Substitutions in a minibinder designed against WbbJ

The target was the bacterial lipopolysaccharide biosynthesis O-acetyl transferase WbbJ.

Target sequence: MNLGKRLTTGVGCRLDAFPSEPKIVLHVGNDVQINDYVHIAAIESITIKDRVLIASKVFITDHNHGSYGANHIHTSPLVPPLERALSSSAVIVEEDVWIGEFVSILPGVTIGKGSIVGTMSVVTKDIPPFSIALGSPAKVIKQFDFEKNEWVRV

Starting binder sequence: DLDSNPYGYRLELNGVTIDDIEELAKIALSPDPKESVKILEKFSDEVLNKIKLTKRGKTKTLKEIADEIAADDDN

Structure prediction before any mutation:
Amino acid sequence: MNLGKRLTTGVGCRLDAFPSEPKIVLHVGNDVQINDYVHIAAIESITIKDRVLIASKVFITDHNHGSYGANHIHTSPLVPPLERALSSSAVIVEEDVWIGEFVSILPGVTIGKGSIVGTMSVVTKDIPPFSIALGSPAKVIKQFDFEKNEWVRV
Amino acid sequence: DLDSNPYGYRLELNGVTIDDIEELAKIALSPDPKESVKILEKFSDEVLNKIKLTKRGKTKTLKEIADEIAADDDN
């Protein structure tokens, strides 16, 4: 893993890097704050860019035990979970993102610059820049209007 | 999980502020004890005791790793 300058963490944080070859799979930028009991688990690629704030009990992963998504070959439920091949897709958290408490960021997600993810959200799809998203699955509820200097409902 | 992956490791961080932590990854991946000592010497014992490295299912504090390297330096 490659961790930037002035990284701060709370208690009980766990950063996992388990590549299939000798490569860096977790990148953390500068001035990132990670609060208590955050778990980041990378096998392919997770990038956390500069000045991201990760609140307590956030989970970020780029992989699953098996494959279940559209346009993929699915894993049979008859295979025990630990015997399933890992599937992975890169995760990117852009600059100045604020991830609320108890959020899960799932494989293949990009969270755009300056966006906010509300508490207890499960992020399954990309979030555009300068947006607020909430829920399980997370949905964009507001975007910043730079002409009005306001968060507007979408 | 952690036990079978020769390239994999875990950092457990317990209330720290860290500069140049990129070099800490070299300790997990590098066999060179002299490089590891140079990296570990940048940090106080307080910081080194707040960071655990798990590799191949074995967990040690960075302080324990530093002390082990120092003990072997007589050779």

All structures and binding outcomes described here were predicted by computation, and none was measured.

The first mutant combined R to E at position 10, L to K at 13, V to R at 16 and A to Q at 25, and predicted affinity decreased sharply. No reliable bound arrangement emerged. In the starting design, binder R10 formed a salt bridge with target D16, binder L13 lay against target T9 and L15, and binder V16 paired its backbone with target T9. Reversing one charge and adding charges at nonpolar strand positions could each have contributed.

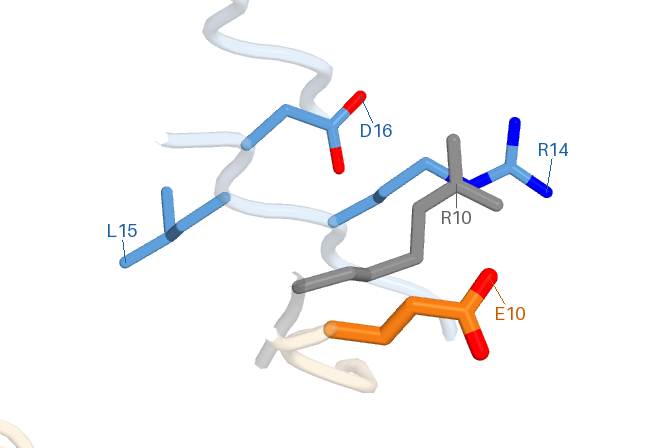
R to E at position 10, overlaid on the earlier pose near target R14, L15 and D16, with the old side chain gray, the new one orange and target residues blue. These views use one predicted model apiece and draw its polar contacts as dashes; the text follows the consensus of the predictions, so the two can differ.

With L to V at position 13 and G to H at 15, the modelled interface deteriorated. Both positions kept their backbone hydrogen bonds, to target C13 and G10 respectively. The shorter valine touched target T9 and C13 but no longer reached L15. That loss may have mattered, as may replacing a flexible glycine in the turn between the binder's strands.

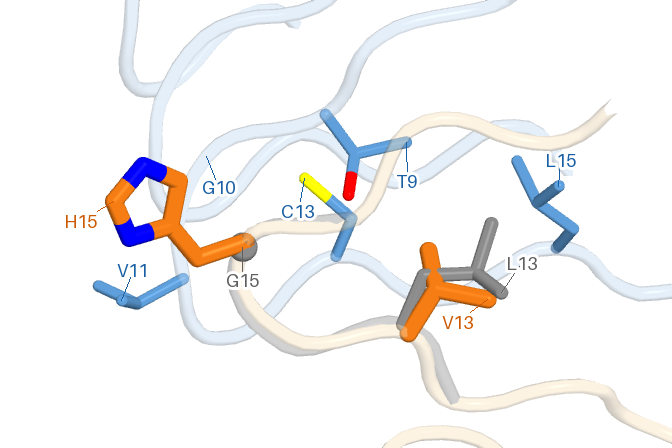
L to V at position 13 and G to H at 15, with target T9, G10, V11, C13 and L15.

Substituting I to F at position 21 and A to S at 25 was predicted to improve binding. The loop isoleucine had contacted target L3, whereas phenylalanine reached both L3 and L7, plausibly covering more nonpolar surface. Position 25 only grazed target M1 before and after. Although binder T17 and E22 lost contacts with target T8 and N2, this mutant became the working design.

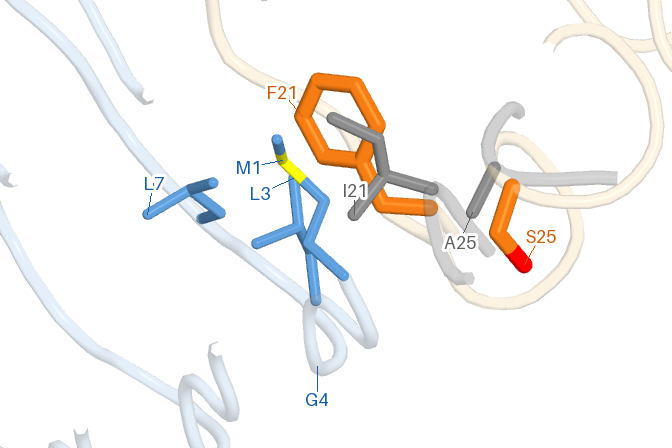
I to F at position 21 and A to S at 25, with target M1, L3, G4 and L7.

Predicted affinity decreased with G to R at position 8 and R to L at 10. Leucine still lay against target R14 and D16 but could not form the salt bridge. The new binder R8 bridged to target D16 instead, also approaching the like-charged R14, while binder N5 lost contact with target F18. Relocating the positive charge apparently did not replace the original arrangement.

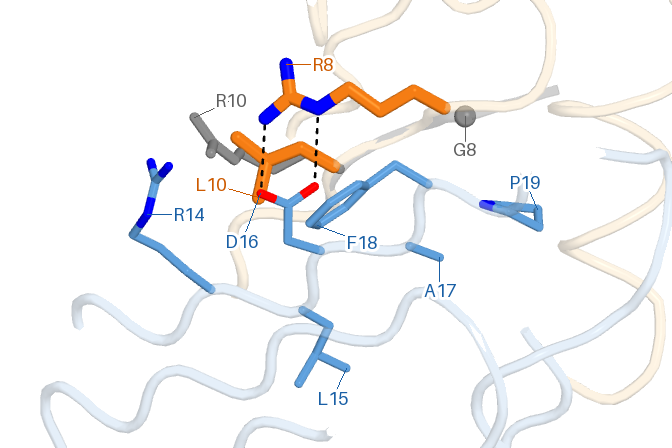
G to R at position 8 and R to L at 10, with target residues R14 through P19.

The pair L to R at position 11 and E to D at 22 was predicted to impair binding severely. Binder R11 retained the leucine's contact with target M1 and backbone bond to L15, but put a charge beside these nonpolar residues, a likely cost. Binder D22 lost the glutamate's marginal contact with target N2 and L3.

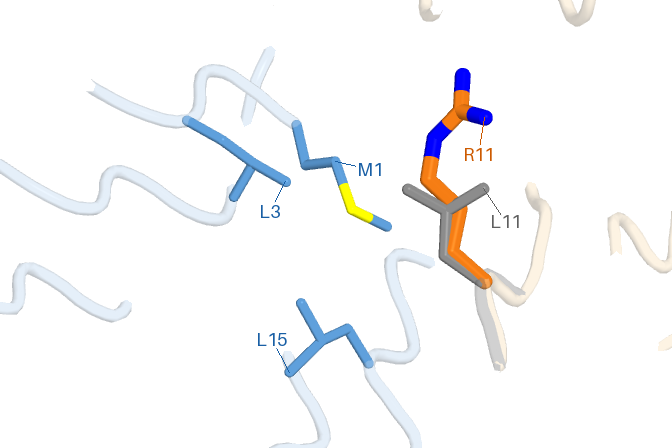
L to R at position 11, with target M1, L3 and L15.

The modelled interface improved in a mutant carrying G to A at position 8, I to F at 18, E to D at 23 and F to L at 43. Binder F18 kept the backbone bonds to target R6 and L7 and lay against L3 and L7, while binder F21 shifted toward target N2. Binder A8 met target F18, which glycine had only brushed. Binder D23 made glancing contacts, and position 43 stayed off the interface. Added nonpolar contact was a plausible explanation, though no substitution was isolated. All four were carried forward.

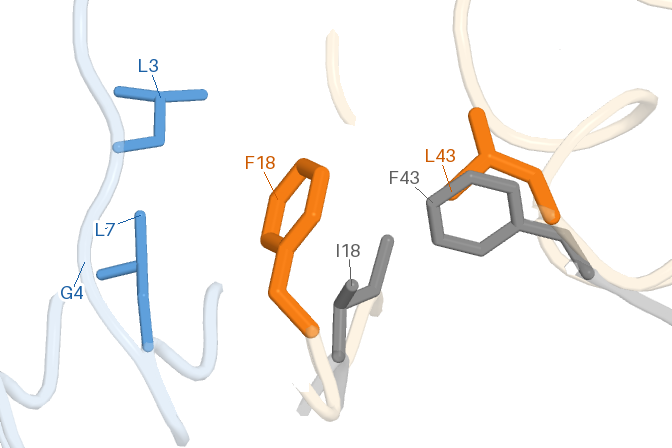
I to F at position 18 and F to L at 43, with target L3, G4 and L7.

A large decrease in predicted affinity followed E to T at position 22 and D to Q at 23. Binder T22 preserved the backbone bond to target L3, and Q23 only skimmed target N2. Nearby, binder F18 lost target L3, F21 lost target N2, and L24 lost its backbone bond to target M1. Despite some new contacts, the loop seemed to fit the target's N-terminal segment less well.

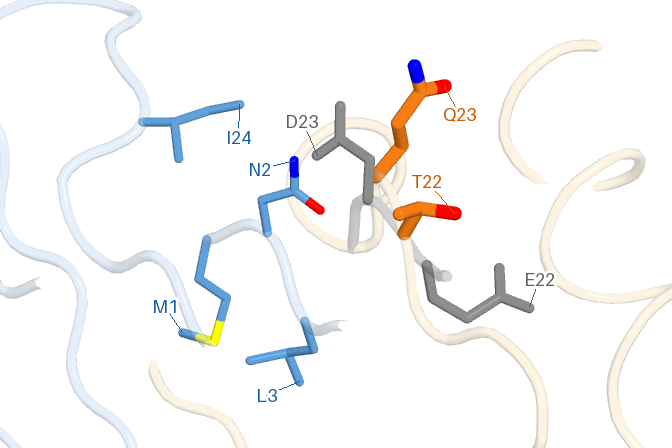
E to T at position 22 and D to Q at 23, with target M1, N2, L3 and I24.

The next mutant, with D to N at position 20, E to Q at 22, D to N at 23 and L to K at 24, made the modelled interface deteriorate greatly. Binder positions 20 and 22 lost contact, and K24 hydrogen-bonded to target K5 in place of the leucine's contacts with M1 and L3. Binder L29 and I27 took over the backbone pairing with those two target residues. Removing acidic groups and a nonpolar anchor probably caused this shift.

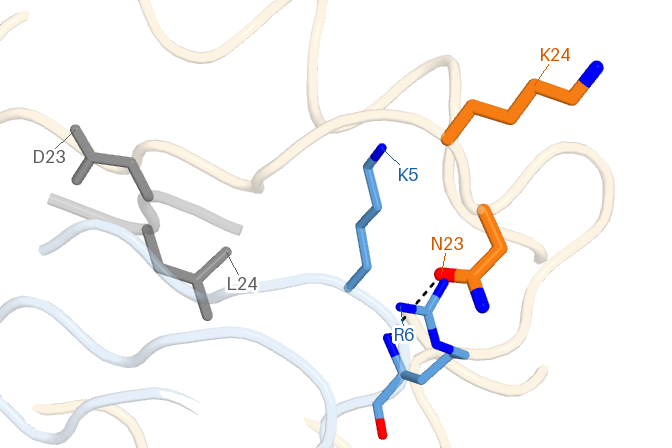
D to N at position 23 and L to K at 24, with the old binder overlaid on the new pose near target K5 and R6.

Changing N to K at position 5 and Y to H at 9 was predicted to impair binding. Lysine lost the asparagine's hydrogen bond to the backbone of target P19. Histidine kept the tyrosine's hydrogen bonds to target M1 and A17 but no longer rested against M1. Either loss could have contributed.

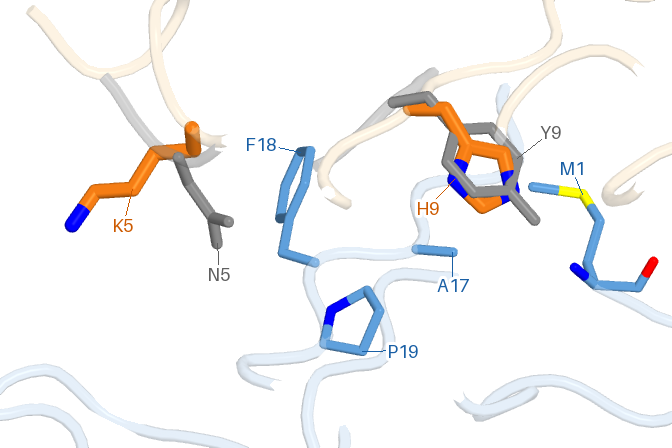
N to K at position 5 and Y to H at 9, with target M1, A17, F18 and P19.

Predicted affinity was essentially unchanged by Y to H at position 7, Y to V at 9, T to V at 17 and F to N at 21. Binder H7 lost target S20, V9 kept only the backbone bond to target A17, V17 exchanged a hydrogen bond to target T8 for packing, and N21 disengaged. A new salt bridge from binder D20 to target R6 may have compensated. The result suggested that tyrosine at 9 was dispensable, making the loss of binder N5 a likelier cost in the preceding mutant. The working design was retained.

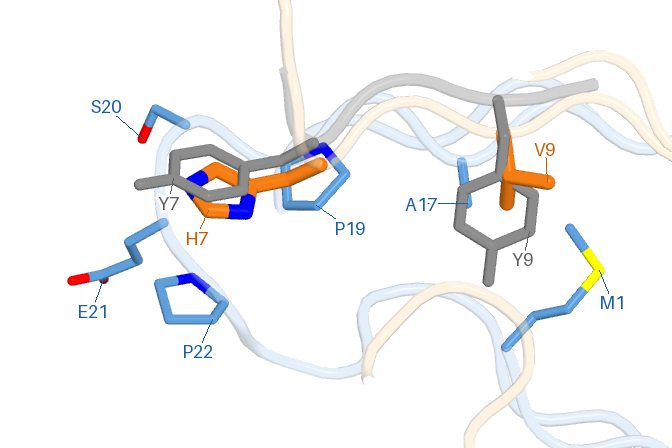
Y to H at position 7 and Y to V at 9, with target M1, A17 and P19 through P22.

Combining F to D at position 21, D to E at 23, S to T at 25 and A to P at 28 left the modelled interface about as good as before. Binder D21 lost target N2, while E23 settled against target G4 and K5, and T25 and P28 made only faint contacts. With binder F18 in place, an aromatic residue at 21 appeared unnecessary in this combination. These substitutions were not kept.

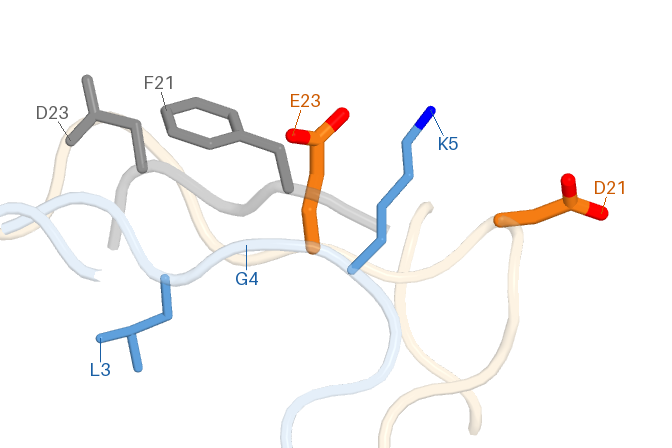
F to D at position 21 and D to E at 23, with the old binder overlaid on the new pose near target L3, G4 and K5.

A to M at position 8 with N to Q at 14 had no clear effect on predicted binding and was not adopted. Methionine contacted target F18 as alanine had, and glutamine preserved the hydrogen bond to the backbone of target G12. Both sites seemed to have room for a longer, uncharged side chain.

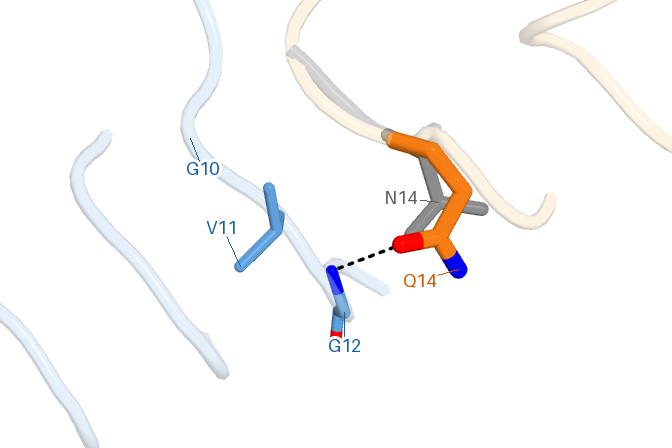
N to Q at position 14, with target G10, V11 and G12.

Predicted affinity decreased steeply with L to K at position 13 and F to W at 18, and the complex could not be modelled with confidence. The original side chains had covered target T9 and L15, and target L3 and L7, respectively. Lysine at 13 had also appeared in the first mutant, suggesting that this nonpolar site disfavored charge, although tryptophan's bulk may have contributed.

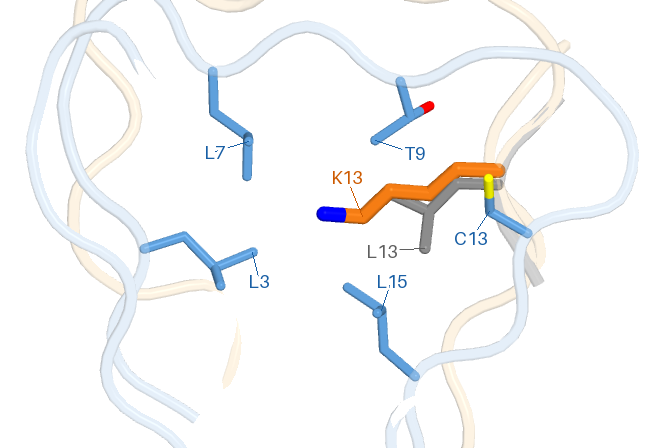
L to K at position 13, with target L3, L7, T9, C13 and L15.

The modelled interface deteriorated with E to T at position 22 and D to A at 23. The backbone bond from binder position 22 to target L3 survived, but alanine lost the aspartate's slight contacts, and binder T17 lost its hydrogen bond to target T8. These small changes did not readily explain the outcome. As in the seventh and eighth mutants, the loop had lost negative charge, perhaps useful near target K5 and R6.

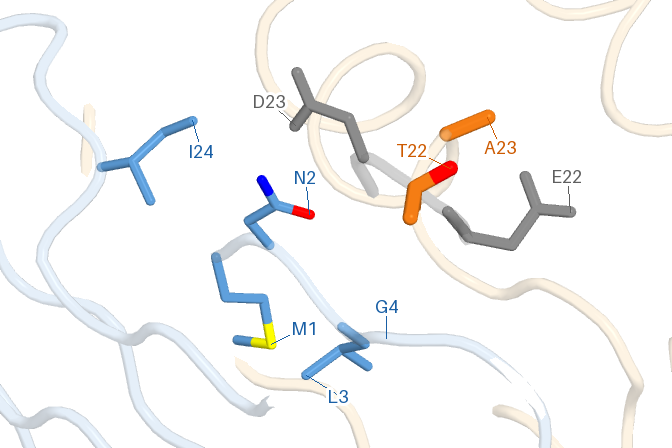
E to T at position 22 and D to A at 23, with target M1 through G4 and I24.

On its own, L to K at position 48 made no appreciable difference to predicted affinity. Neither side chain engaged the target from this site in the binder's third helix, and leucine was retained.

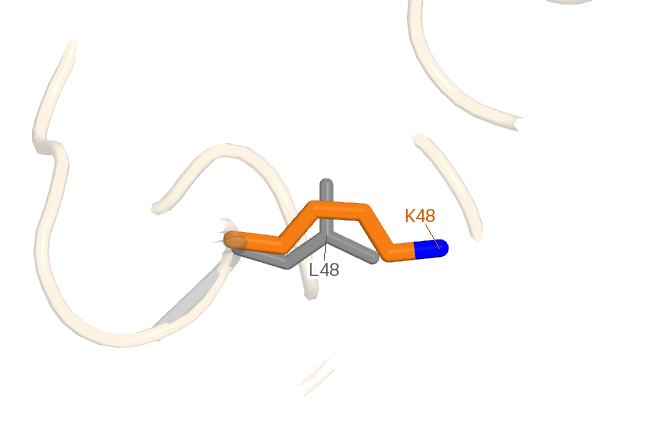
L to K at position 48, with no target residue close enough to be drawn.

A mutant with Y to V at position 7, R to D at 10, T to Q at 17 and F to Y at 18 was predicted to impair binding greatly. Binder D10 faced target D16 with like charge instead of a salt bridge, and Y18 lost the packing against target L3 and L7 and the backbone bond to L7. Binder V7 lost target S20, and Q17 touched target T8 without hydrogen bonding. Similar losses at 7 and 17 had been tolerated earlier, pointing toward positions 10 and 18.

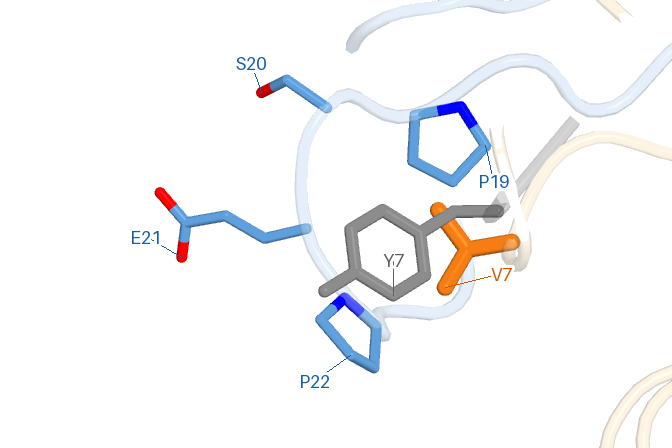
Y to V at position 7, with target P19, S20, E21 and P22.

Predicted affinity increased with the single substitution L to F at position 11, which entered the working design. Like leucine, phenylalanine lay against target M1 and paired its backbone with target L15. The contacts therefore did not explain the gain, although the broader ring may have covered the methionine more fully.

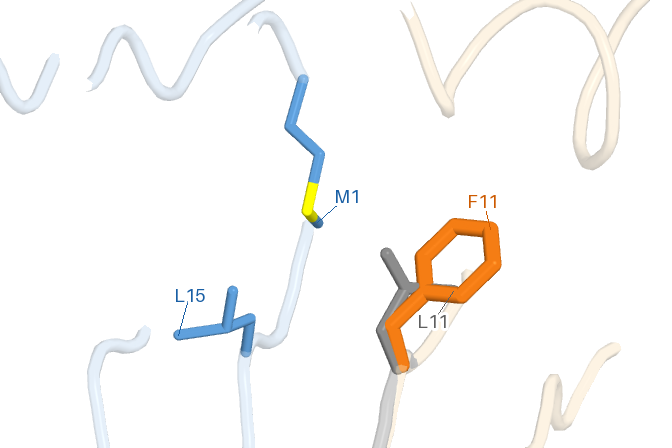
L to F at position 11, with target M1 and L15.

With N to V at position 14 and F to V at 18, the modelled interface deteriorated markedly. Binder position 14 still touched target V11. Binder V18 kept its backbone bonds but lost side-chain contact with target L3 and L7, and binder F21 lost target N2. Valine was probably too short at 18, though it may also have suited the turn at 14 poorly.

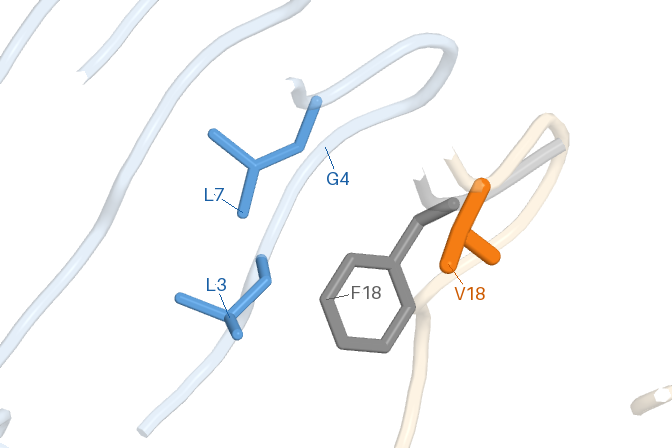
F to V at position 18, with target L3, G4 and L7.

Restoring starting residues through F to L at position 11, F to I at 21, D to E at 23 and S to A at 25 strongly decreased predicted affinity. Binder L11 kept its contacts, I21 moved from target N2 to L3, E23 disengaged, and A25 met target M1. Binder F18 lost target L3, and L24 lost its backbone bond to target M1. Giving up phenylalanine at 11 likely explained part of the decline, and the loop rearrangement may have added to it.

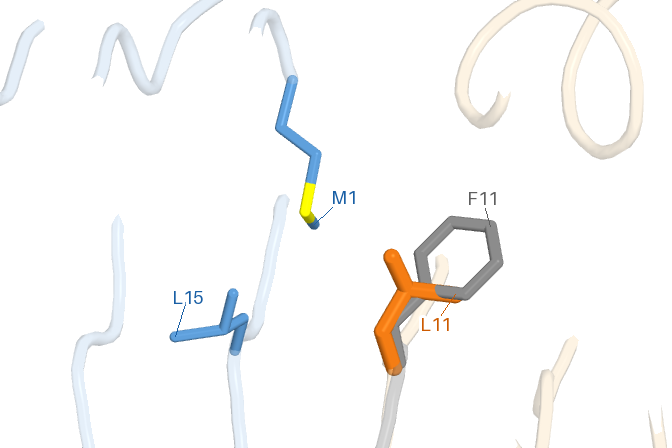
F to L at position 11, with target M1 and L15.

The best design overall was the seventeenth mutant, whose modelled interface was confident and greatly improved over the start. It carried G to A at position 8, L to F at 11, I to F at 18 and 21, E to D at 23, A to S at 25 and F to L at 43.

Final binder sequence: DLDSNPYAYRFELNGVTFDDFEDLSKIALSPDPKESVKILEKLSDEVLNKIKLTKRGKTKTLKEIADEIAADDDN

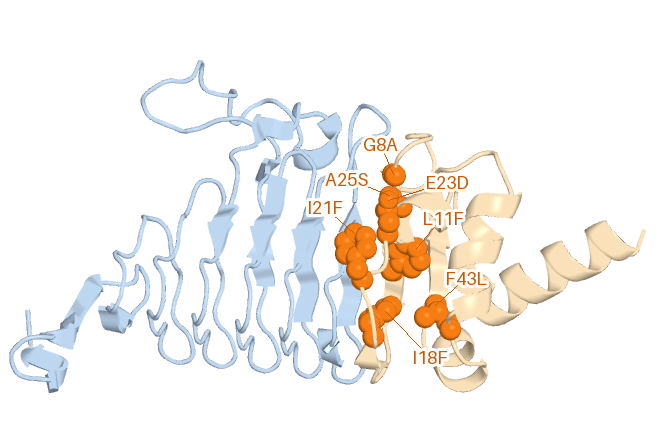
The final complex, with the target pale blue, the binder pale orange and side chains that differ from the start as orange spheres.

For this target, the predictions favored a binder hairpin whose backbone, from positions 9 to 18, paired with target R6 through A17. Nonpolar side chains appeared to carry much of the interface: phenylalanine at 11 against target M1, leucine at 13 against target T9 and L15, phenylalanine at 18 against target L3 and L7, and leucine at 24 against target L3. They also favored arginine at 10 for target D16, asparagine at 5 for the backbone of target P19, glycine at 15 in the turn, and acidic residues at 22 and 23, particularly glutamate at 22. Binder positions 7, 9, 17, 21 and 48 were more permissive, and 8 accepted alanine or methionine. The predictions argued against charge at binder positions 11, 13 and 24, acidic residues at 10, and valine, tyrosine or tryptophan at 18. Among these preferences, only phenylalanine at 11 was isolated by a single substitution, and the rest were inferred from combinations.